Side-chain substitutions in a minibinder for ribosomal protein uL18

The target is the bacterial large ribosomal subunit protein uL18.

Target sequence: MLKKESRNEQRLRRHKRVRTKVSGTPECPRLDVFRSNANIHAQVIDDVNGHTLVSASSVDMKLENGGNIEAAKKVGEEVAKRALEKGIKNVVFDRGGYIYTGRVKALAEAAREAGLEF

Starting binder sequence: DEFMDKLIKRLLKNIRKLGVDVSEDMVYKLVDQGVDSYERHGPYVDPYSYIIGFIQDYTYVEAGIDYDFAAKYFKRVVKEFLAEQ

A model of the two together, with the target as the first chain:
Amino acid sequence: MLKKESRNEQRLRRHKRVRTKVSGTPECPRLDVFRSNANIHAQVIDDVNGHTLVSASSVDMKLENGGNIEAAKKVGEEVAKRALEKGIKNVVFDRGGYIYTGRVKALAEAAREAGLEF
Amino acid sequence: DEFMDKLIKRLLKNIRKLGVDVSEDMVYKLVDQGVDSYERHGPYVDPYSYIIGFIQDYTYVEAGIDYDFAAKYFKRVVKEFLAEQ
């Protein structure tokens, strides 16, 4: 169930955006990473069928501090393990036009180290 | 629009107060990335929490600002900004 947006949250939506579009398939799903001020999340998505195939996050793993580099590494390792358990090895990494630094970079490197290919 | 411009300038000022070198264009990108993440990932957290997350990564990389400190700092900055609107 979606939360109702406040007026100030709605004001953020008026700005037109340009963004990179990356799409995943069943054979090479999309590794998507997002983060907040307190947590980091990773998902492996089949965009053709509209399914999240696996996911991992600092929340579901109950990490004590989900907002730092160490948490990002753990989430990257875990999402890779979950993907490999389902036979998913090749992904397309969705940087979303974002700056590839900090937690996102740490997560991606850990996922590669654990065996994901991208 | 005036709201976005005001938000960007407030964030720019407060990032620079921490001693972090940053351009207005970079702050715009950080905000835009946060809003994009909110739109793509839904209402798990409010859109400002996504924006703060991108700012945390930037200030950590550029100046070693502690993630927990930056989260609390910018949460206050955003809260005060929104109360003025």
């Amino acid at each position: 169930m979606l939360k109702k947006e406040s007026r100030n949250e709605q004001r953020l939506r008026r700005h037109k955006r340009v963004r990179t579009k990356v799409s995943g398939t069943p054979e090479c799903p999309r590794l998507d990473v997002f983060r907040s001020n307190a947590n980091i999340h990773a998902q492996v998505i089949d965009d053709v069928n509209g399914h999240t195939l696996v996911s991992a996050s600092s929340v579901d793993m109950k990490l004590e501090n989900g907002g730092n580099i160490e948490a990002a590494k753990k989430v990257g390792e875990e999402v890779a393990k979950r993907a490999l358990e389902k036979g998913i090895k090749n992904v397309v990494f969705d940087r979303g036009g974002y700056i590839y630094t900090g937690r996102v970079k740490a997560l991606a490197e850990a996922a590669r180290e654990a065996g994901l290919e991208f | 629009d005036e709201f976005m411009d005001k938000l960007i300038k407030r964030l720019l000022k407060n990032i620079r107060k921490l001693g972090v070198d940053v351009s207005e264009d970079m702050v715009y990108k950080l905000v835009d990335q946060g809003v994009d993440s909110y739109e793509r990932h839904g209402p798990y957290v409010d859109p400002y929490s996504y924006i703060i997350g991108f700012i945390q990564d930037y200030t950590y990389v550029e100046a070693g600002i502690d993630y927990d400190f930056a989260a609390k700092y910018f949460k206050r900055v955003v809260k005060e900004f929104l109360a003025e609107q």

All structures and outcomes here come from a structural model, so they are plausible predictions that no measurement has confirmed.

1. Asp57Glu, in the binder's third helix, gives a predicted loss against the starting design, our first reference. Asp57 forms salt bridges with target Arg35 and Arg103 and hydrogen-bonds to the Arg103 backbone. Glutamate keeps the charge but is one carbon longer, suggesting that reach matters, although this candidate cannot be placed reliably on the target.

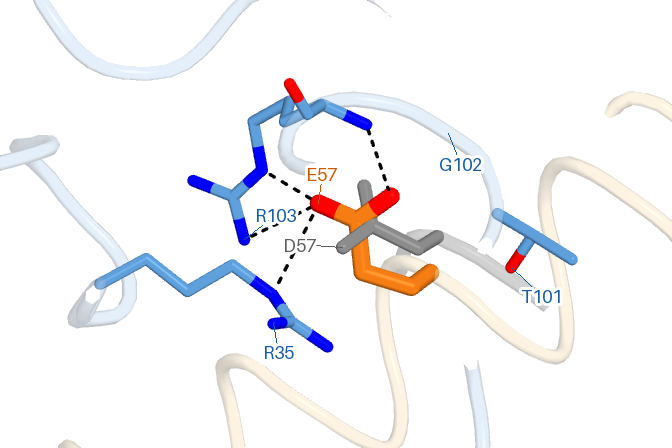
Asp57Glu beside target Arg35, Thr101, Gly102 and Arg103, with the old side chain gray, the new one orange and target residues blue. Only one of the repeated predictions is pictured each time, with dashes for its possible hydrogen bonds; a bond that most other predictions lack is treated as absent in the text.

2. Asp32Glu/Gly53Ser/Phe54Leu also brings a predicted loss. In the reference, the Gly53 backbone hydrogen-bonds to target Arg103, and Phe54 rests against target Arg35 and Tyr98. Serine may crowd that spot and leucine lacks the flat ring, but the new arrangement is too uncertain to tell.

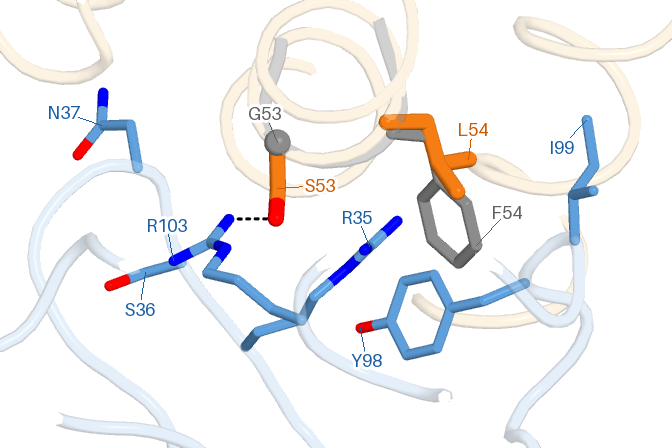
Gly53Ser and Phe54Leu near target Arg35, Asn37, Tyr98 and Arg103.

3. For Tyr28Phe/Asp68Ser/Ala71Val, the result is a predicted loss. Binder Tyr28 and Asp68 hydrogen-bond to target His15 and Asn65, respectively. Removing the hydroxyl and shortening the acid could cost both bonds, though no dependable complex emerges to show it.

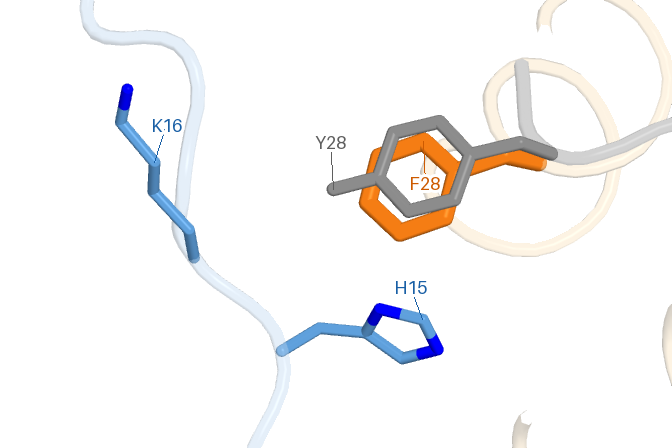
Tyr28Phe with target His15 and Lys16.

4. Val45Tyr, in the loop before the third helix, yields a predicted gain and becomes the reference. Valine touches only target Ser36. Tyrosine keeps that contact and also reaches target His41, packing against it and forming a hydrogen bond. A long ring with a polar tip appears to suit this surface.

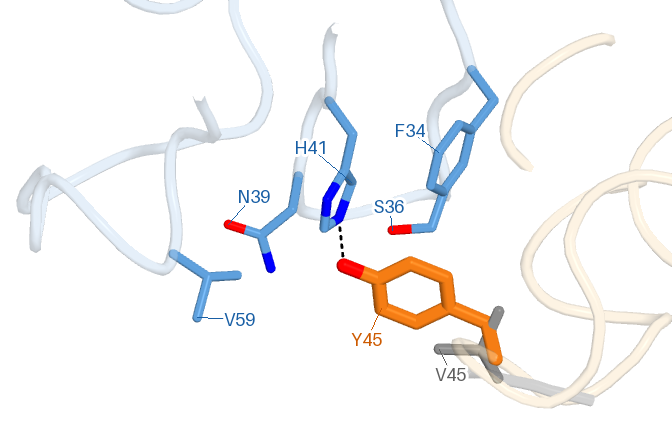
Val45Tyr among target Phe34, Ser36, Asn39 and His41.

5. Asp1Glu/Tyr45His/Gln85Glu produces a predicted loss. Histidine keeps tyrosine's contacts with target Ser36 and His41, including the hydrogen bond, and adds target Asn39. The binder's two ends hardly engage the target before or after, so the contacts leave this loss unexplained.

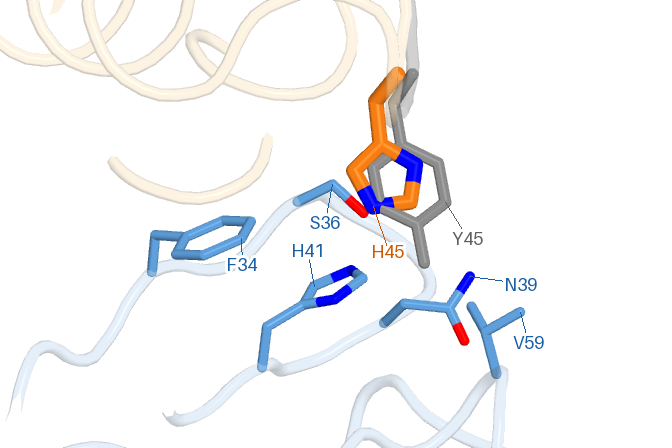
Tyr45His among target Phe34, Ser36, Asn39 and His41.

6. Arg40Lys/His41Arg/Phe54Leu leads to a large predicted loss. Binder Arg40 pairs with target Asp94, while binder His41 hydrogen-bonds to target Asp32 and lies against target Phe34. The candidate has no trustworthy placement, but these contacts, like those of Phe54, plausibly depend on side-chain shape.

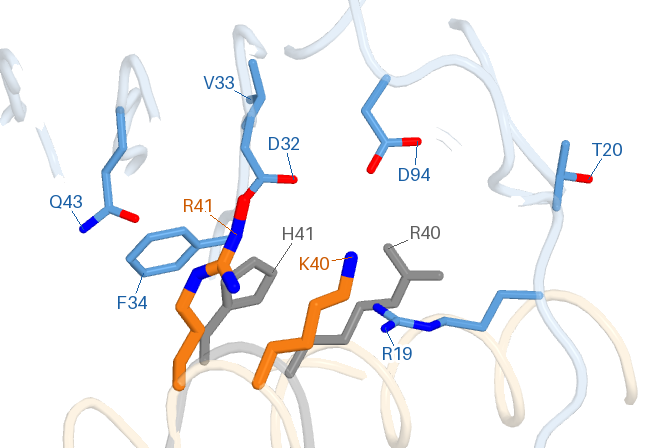
Arg40Lys and His41Arg near target Arg19, Asp32, Phe34 and Asp94.

7. With Asp36Pro/Arg40Glu/Tyr48Glu comes another large predicted loss. The reference has salt bridges from Asp36 to target Arg19 and from Arg40 to target Asp94. The new contacts are unclear, but proline removes a charge and may distort the second helix, while Glu40 could repel Asp94.

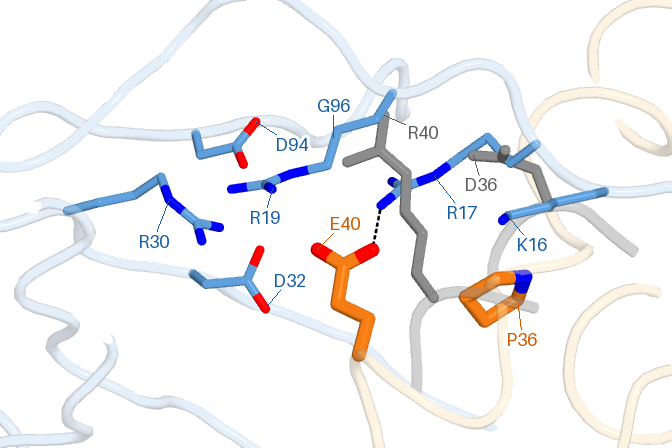
Arg40Glu and Asp36Pro near target Arg19, Arg30, Asp32 and Asp94.

8. Asp36Trp/Gly53Gln/Asp57Glu registers a large predicted loss. All three original residues engage target arginines: Asp36 meets Arg19, Gly53 meets Arg103, and Asp57 meets Arg35 and Arg103. Each replacement is bigger, so crowding is a reasonable guess in the absence of a reliable structure.

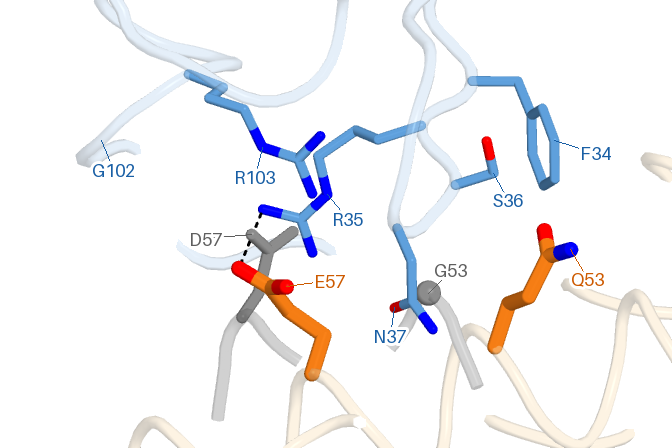
Asp57Glu and Gly53Gln beside target Arg35, Asn37 and Arg103.

9. Asp1Ser/Glu39Gly/Ala71Arg delivers a predicted gain, and all three substitutions carry forward. In the fourth helix, Ala71 only grazes target Asn37, whereas the longer arginine lies against target Asn37 and Ala38. Binder Gln33 also picks up target Ile99. Positions 1 and 39 make no lasting contact, so Arg71 is the likeliest contributor, though it is not tested alone.

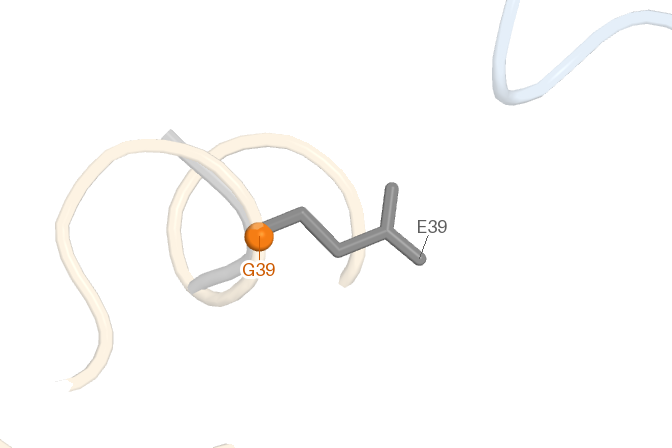
Glu39Gly, with the old binder overlaid on the new pose and no target residue near enough to draw.

10. Tyr28Glu/Lys29Ile/Gly39Glu, all in the second helix, makes a predicted gain and is the new reference. Tyr28 has no stable partner in the previous reference, but Glu28 forms salt bridges with target Arg7 and Arg14. Ile29 removes a positive charge beside target Arg11, and position 39 returns to glutamate. Binder Glu24 now pairs with Arg7, while binder Asp32 trades a hydrogen bond to target His15 for packing against Arg11. Better charge matching probably explains the combined effect.

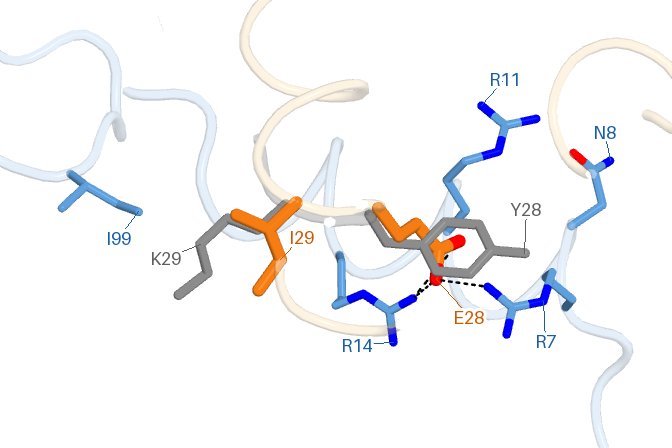
Tyr28Glu and Lys29Ile facing target Arg7, Arg11, Arg14 and Ile99.

11. Ser1Tyr/Gln56Asn/Lys75His incurs a large predicted loss. Gln56 sits against target Asn37 and hydrogen-bonds to its backbone, while the shorter asparagine scarcely reaches it. The other two positions have only marginal contacts to begin with, which points toward the missing bond without proving it responsible.

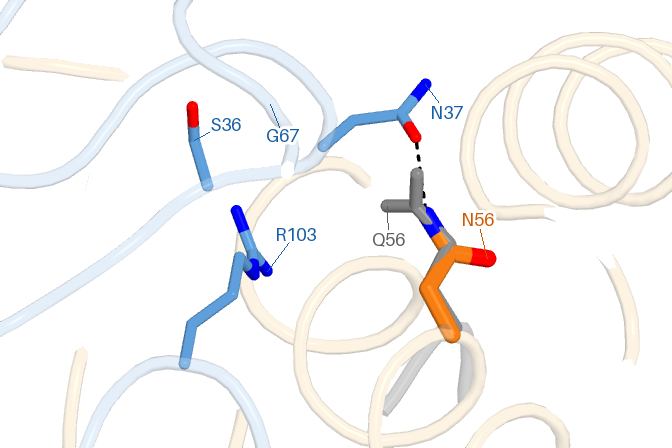
Gln56Asn with target Ser36, Asn37, Gly67 and Arg103.

12. Asp32Arg on its own causes a large predicted loss. Binder Asp32, in the second helix, forms a salt bridge with target Arg11. Reversing the charge likely turns attraction into repulsion, although where this candidate would sit is uncertain.

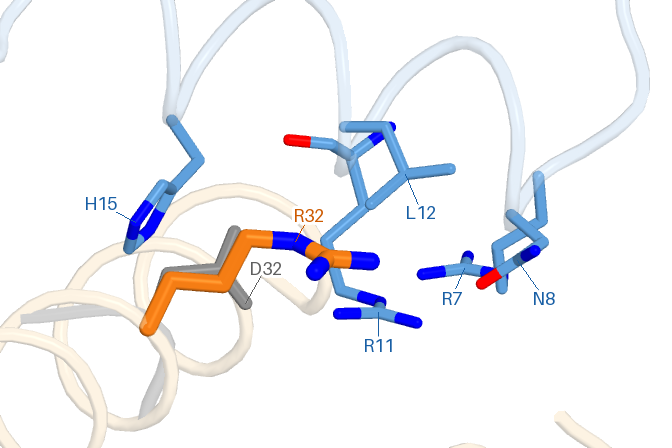
Asp32Arg overlaid on the reference pose, near target Arg7, Arg11 and His15.

13. Val35Ile/Val61Ser/Ala83Lys leaves the prediction essentially unchanged, and the reference stays. Val61 only brushes target Thr101, whereas serine hydrogen-bonds to it. Binder Gln33 and Tyr67 add bonds to the target backbone, and positions 35 and 83 remain without steady partners. Extra hydrogen bonds need not help, perhaps because polar groups give up water to form them.

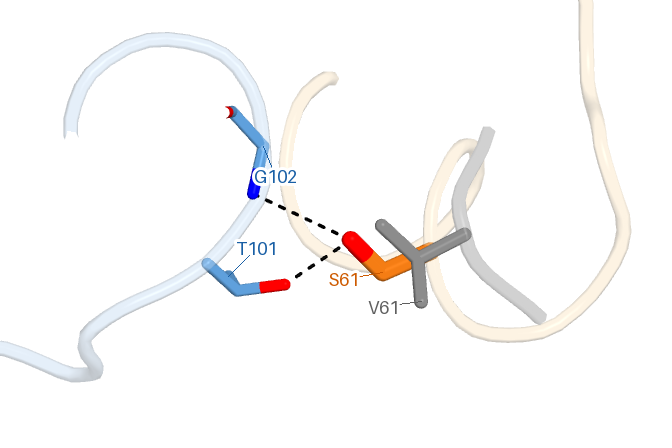
Val61Ser beside target Thr101 and Gly102.

14. Gln33Ile/Tyr67Phe/Arg71Asn shows a large predicted loss. Gln33 contacts target Tyr98, Tyr67 covers target Gly67, Asn68, Ile69 and Arg103, and Arg71 lies along target Asn37 and Ala38. With three patches altered and no credible model of the complex, the blame cannot be divided.

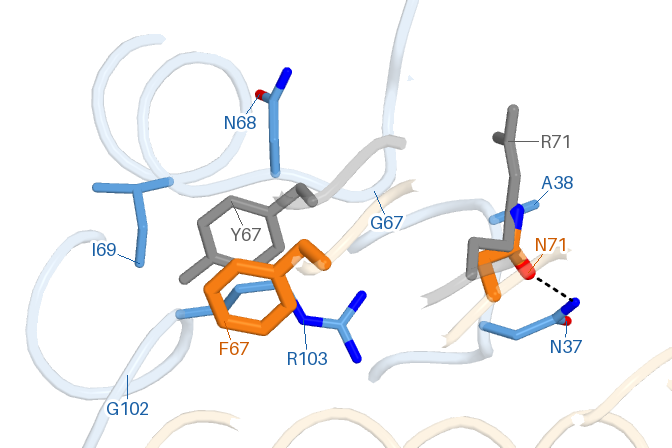
Tyr67Phe and Arg71Asn near target Asn37, Ala38, Ile69 and Arg103.

15. Tyr44Ala/Asp68Glu/Arg71Pro results in a large predicted loss. Alanine gives up the loop tyrosine's packing against target Phe34 and His41. Proline loses most of Arg71's contact and may bend the fourth helix, while Glu68 retains the bond to target Asn65. Binder Asp36 and Ser37 also lose contacts with target Tyr98, suggesting a wider disturbance.

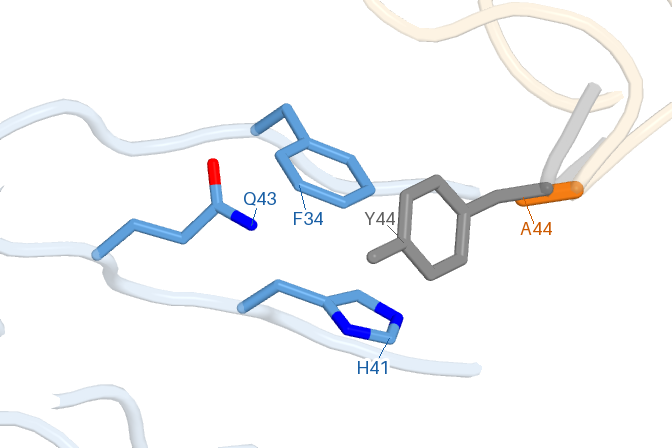
Tyr44Ala with target Phe34, His41 and Gln43.

16. For Leu30Phe/His41Leu/Asp57Glu, the predicted loss is large. Leu41 still touches target Phe34 but cannot make histidine's hydrogen bond to target Asp32. Phe30 loses a faint contact with target Ile99, and binder Gln33 and Asp36 let go of target Tyr98. Glu57 keeps both salt bridges here, so any cost of its extra length seems subtler than broken charge pairs.

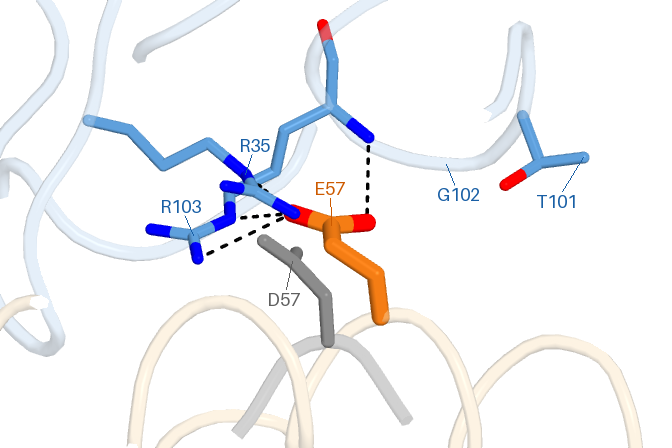
Asp57Glu near target Arg35, Thr101, Gly102 and Arg103.

17. Asp5Tyr, in the first helix, comes out as a predicted loss. Aspartate nestles against target Arg7, which tyrosine only skims. The salt bridge from binder Glu28 to target Arg14 also disappears, along with some packing by binder Asp32 and Asp36. A small acid seems better suited to this arginine-rich target helix.

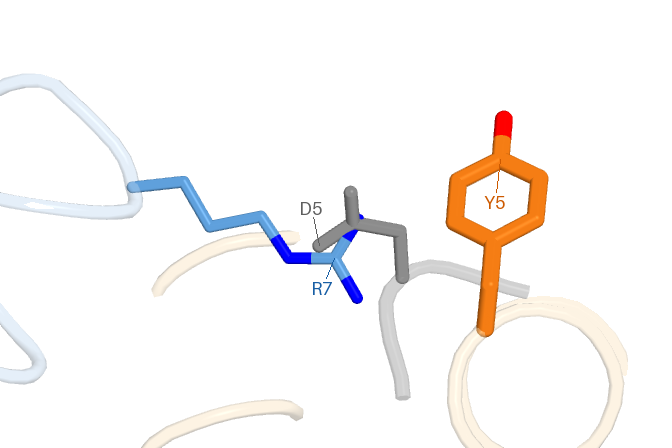
Asp5Tyr next to target Arg7.

18. Asp57Gly brings a large predicted loss. Glycine has no side chain to pair with target Arg35 and Arg103, and it tends to destabilize helices. Either effect could explain why the model finds no convincing fit.

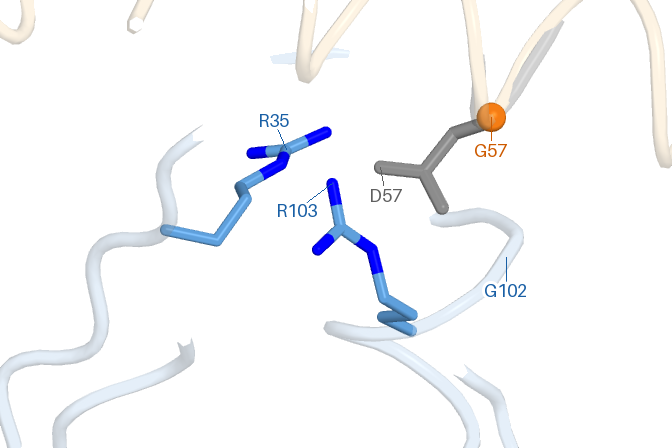
Asp57Gly overlaid on the reference pose, with target Arg35, Gly102 and Arg103.

19. Leu30Ser/Tyr45Trp/Phe54Arg gives a large predicted loss. Tryptophan touches more of the target than Tyr45 does but lacks its hydrogen bond to target His41. Arg54 keeps phenylalanine's neighbors while putting a positive charge beside target Arg35, a likely penalty. Ser30 makes no steady contact, and the second helix loses links to target Arg7 and Tyr98.

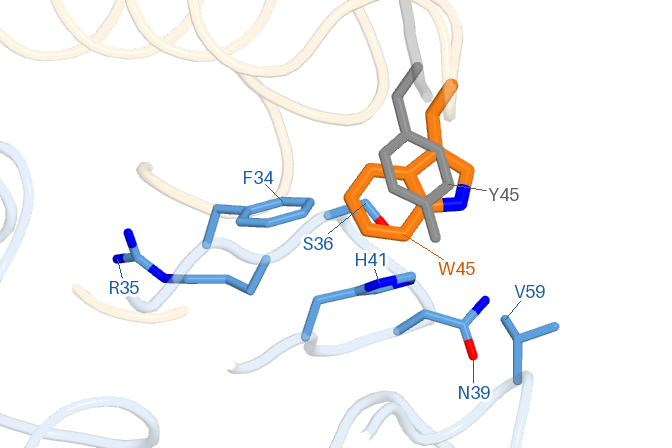
Tyr45Trp among target Phe34, Arg35, Ser36, Asn39 and His41.

The best design overall is candidate 10, a large predicted gain over the start with a confidently modelled interface. It carries Asp1Ser/Tyr28Glu/Lys29Ile/Val45Tyr/Ala71Arg.

Final binder sequence: SEFMDKLIKRLLKNIRKLGVDVSEDMVEILVDQGVDSYERHGPYYDPYSYIIGFIQDYTYVEAGIDYDFARKYFKRVVKEFLAEQ

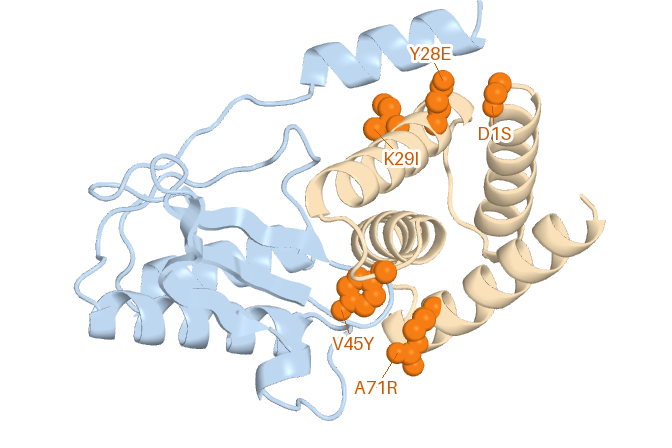
The whole final complex, with the target pale blue, the binder pale orange and side chains that differ from the start as orange spheres.

Against uL18, the predictions favor acids placed opposite the target's arginines. Binder Glu24, Glu28, Asp32 and Asp36 together engage target Arg7, Arg11, Arg14 and Arg19, with binder Asp5 alongside. At position 57, aspartate is preferred to glutamate or glycine for meeting target Arg35 and Arg103. Charge matching is local, however, since binder Arg40 pairs with target Asp94.

They also favor rings at binder positions 41, 44, 45 and 54, covering target Phe34, Arg35, Ser36, His41 and Tyr98, with the clearest evidence for Tyr45. Binder Gln56 and Arg71 supply the length to reach target Asn37, while Gly53 and Tyr67 sit against target Arg103. Most of these preferences rest on grouped substitutions and are less certain.

The changes to avoid, by these predictions, are new positive charges facing target arginines, proline within the binder's helices, added bulk at Gly53, and shortened side chains that no longer reach their partners.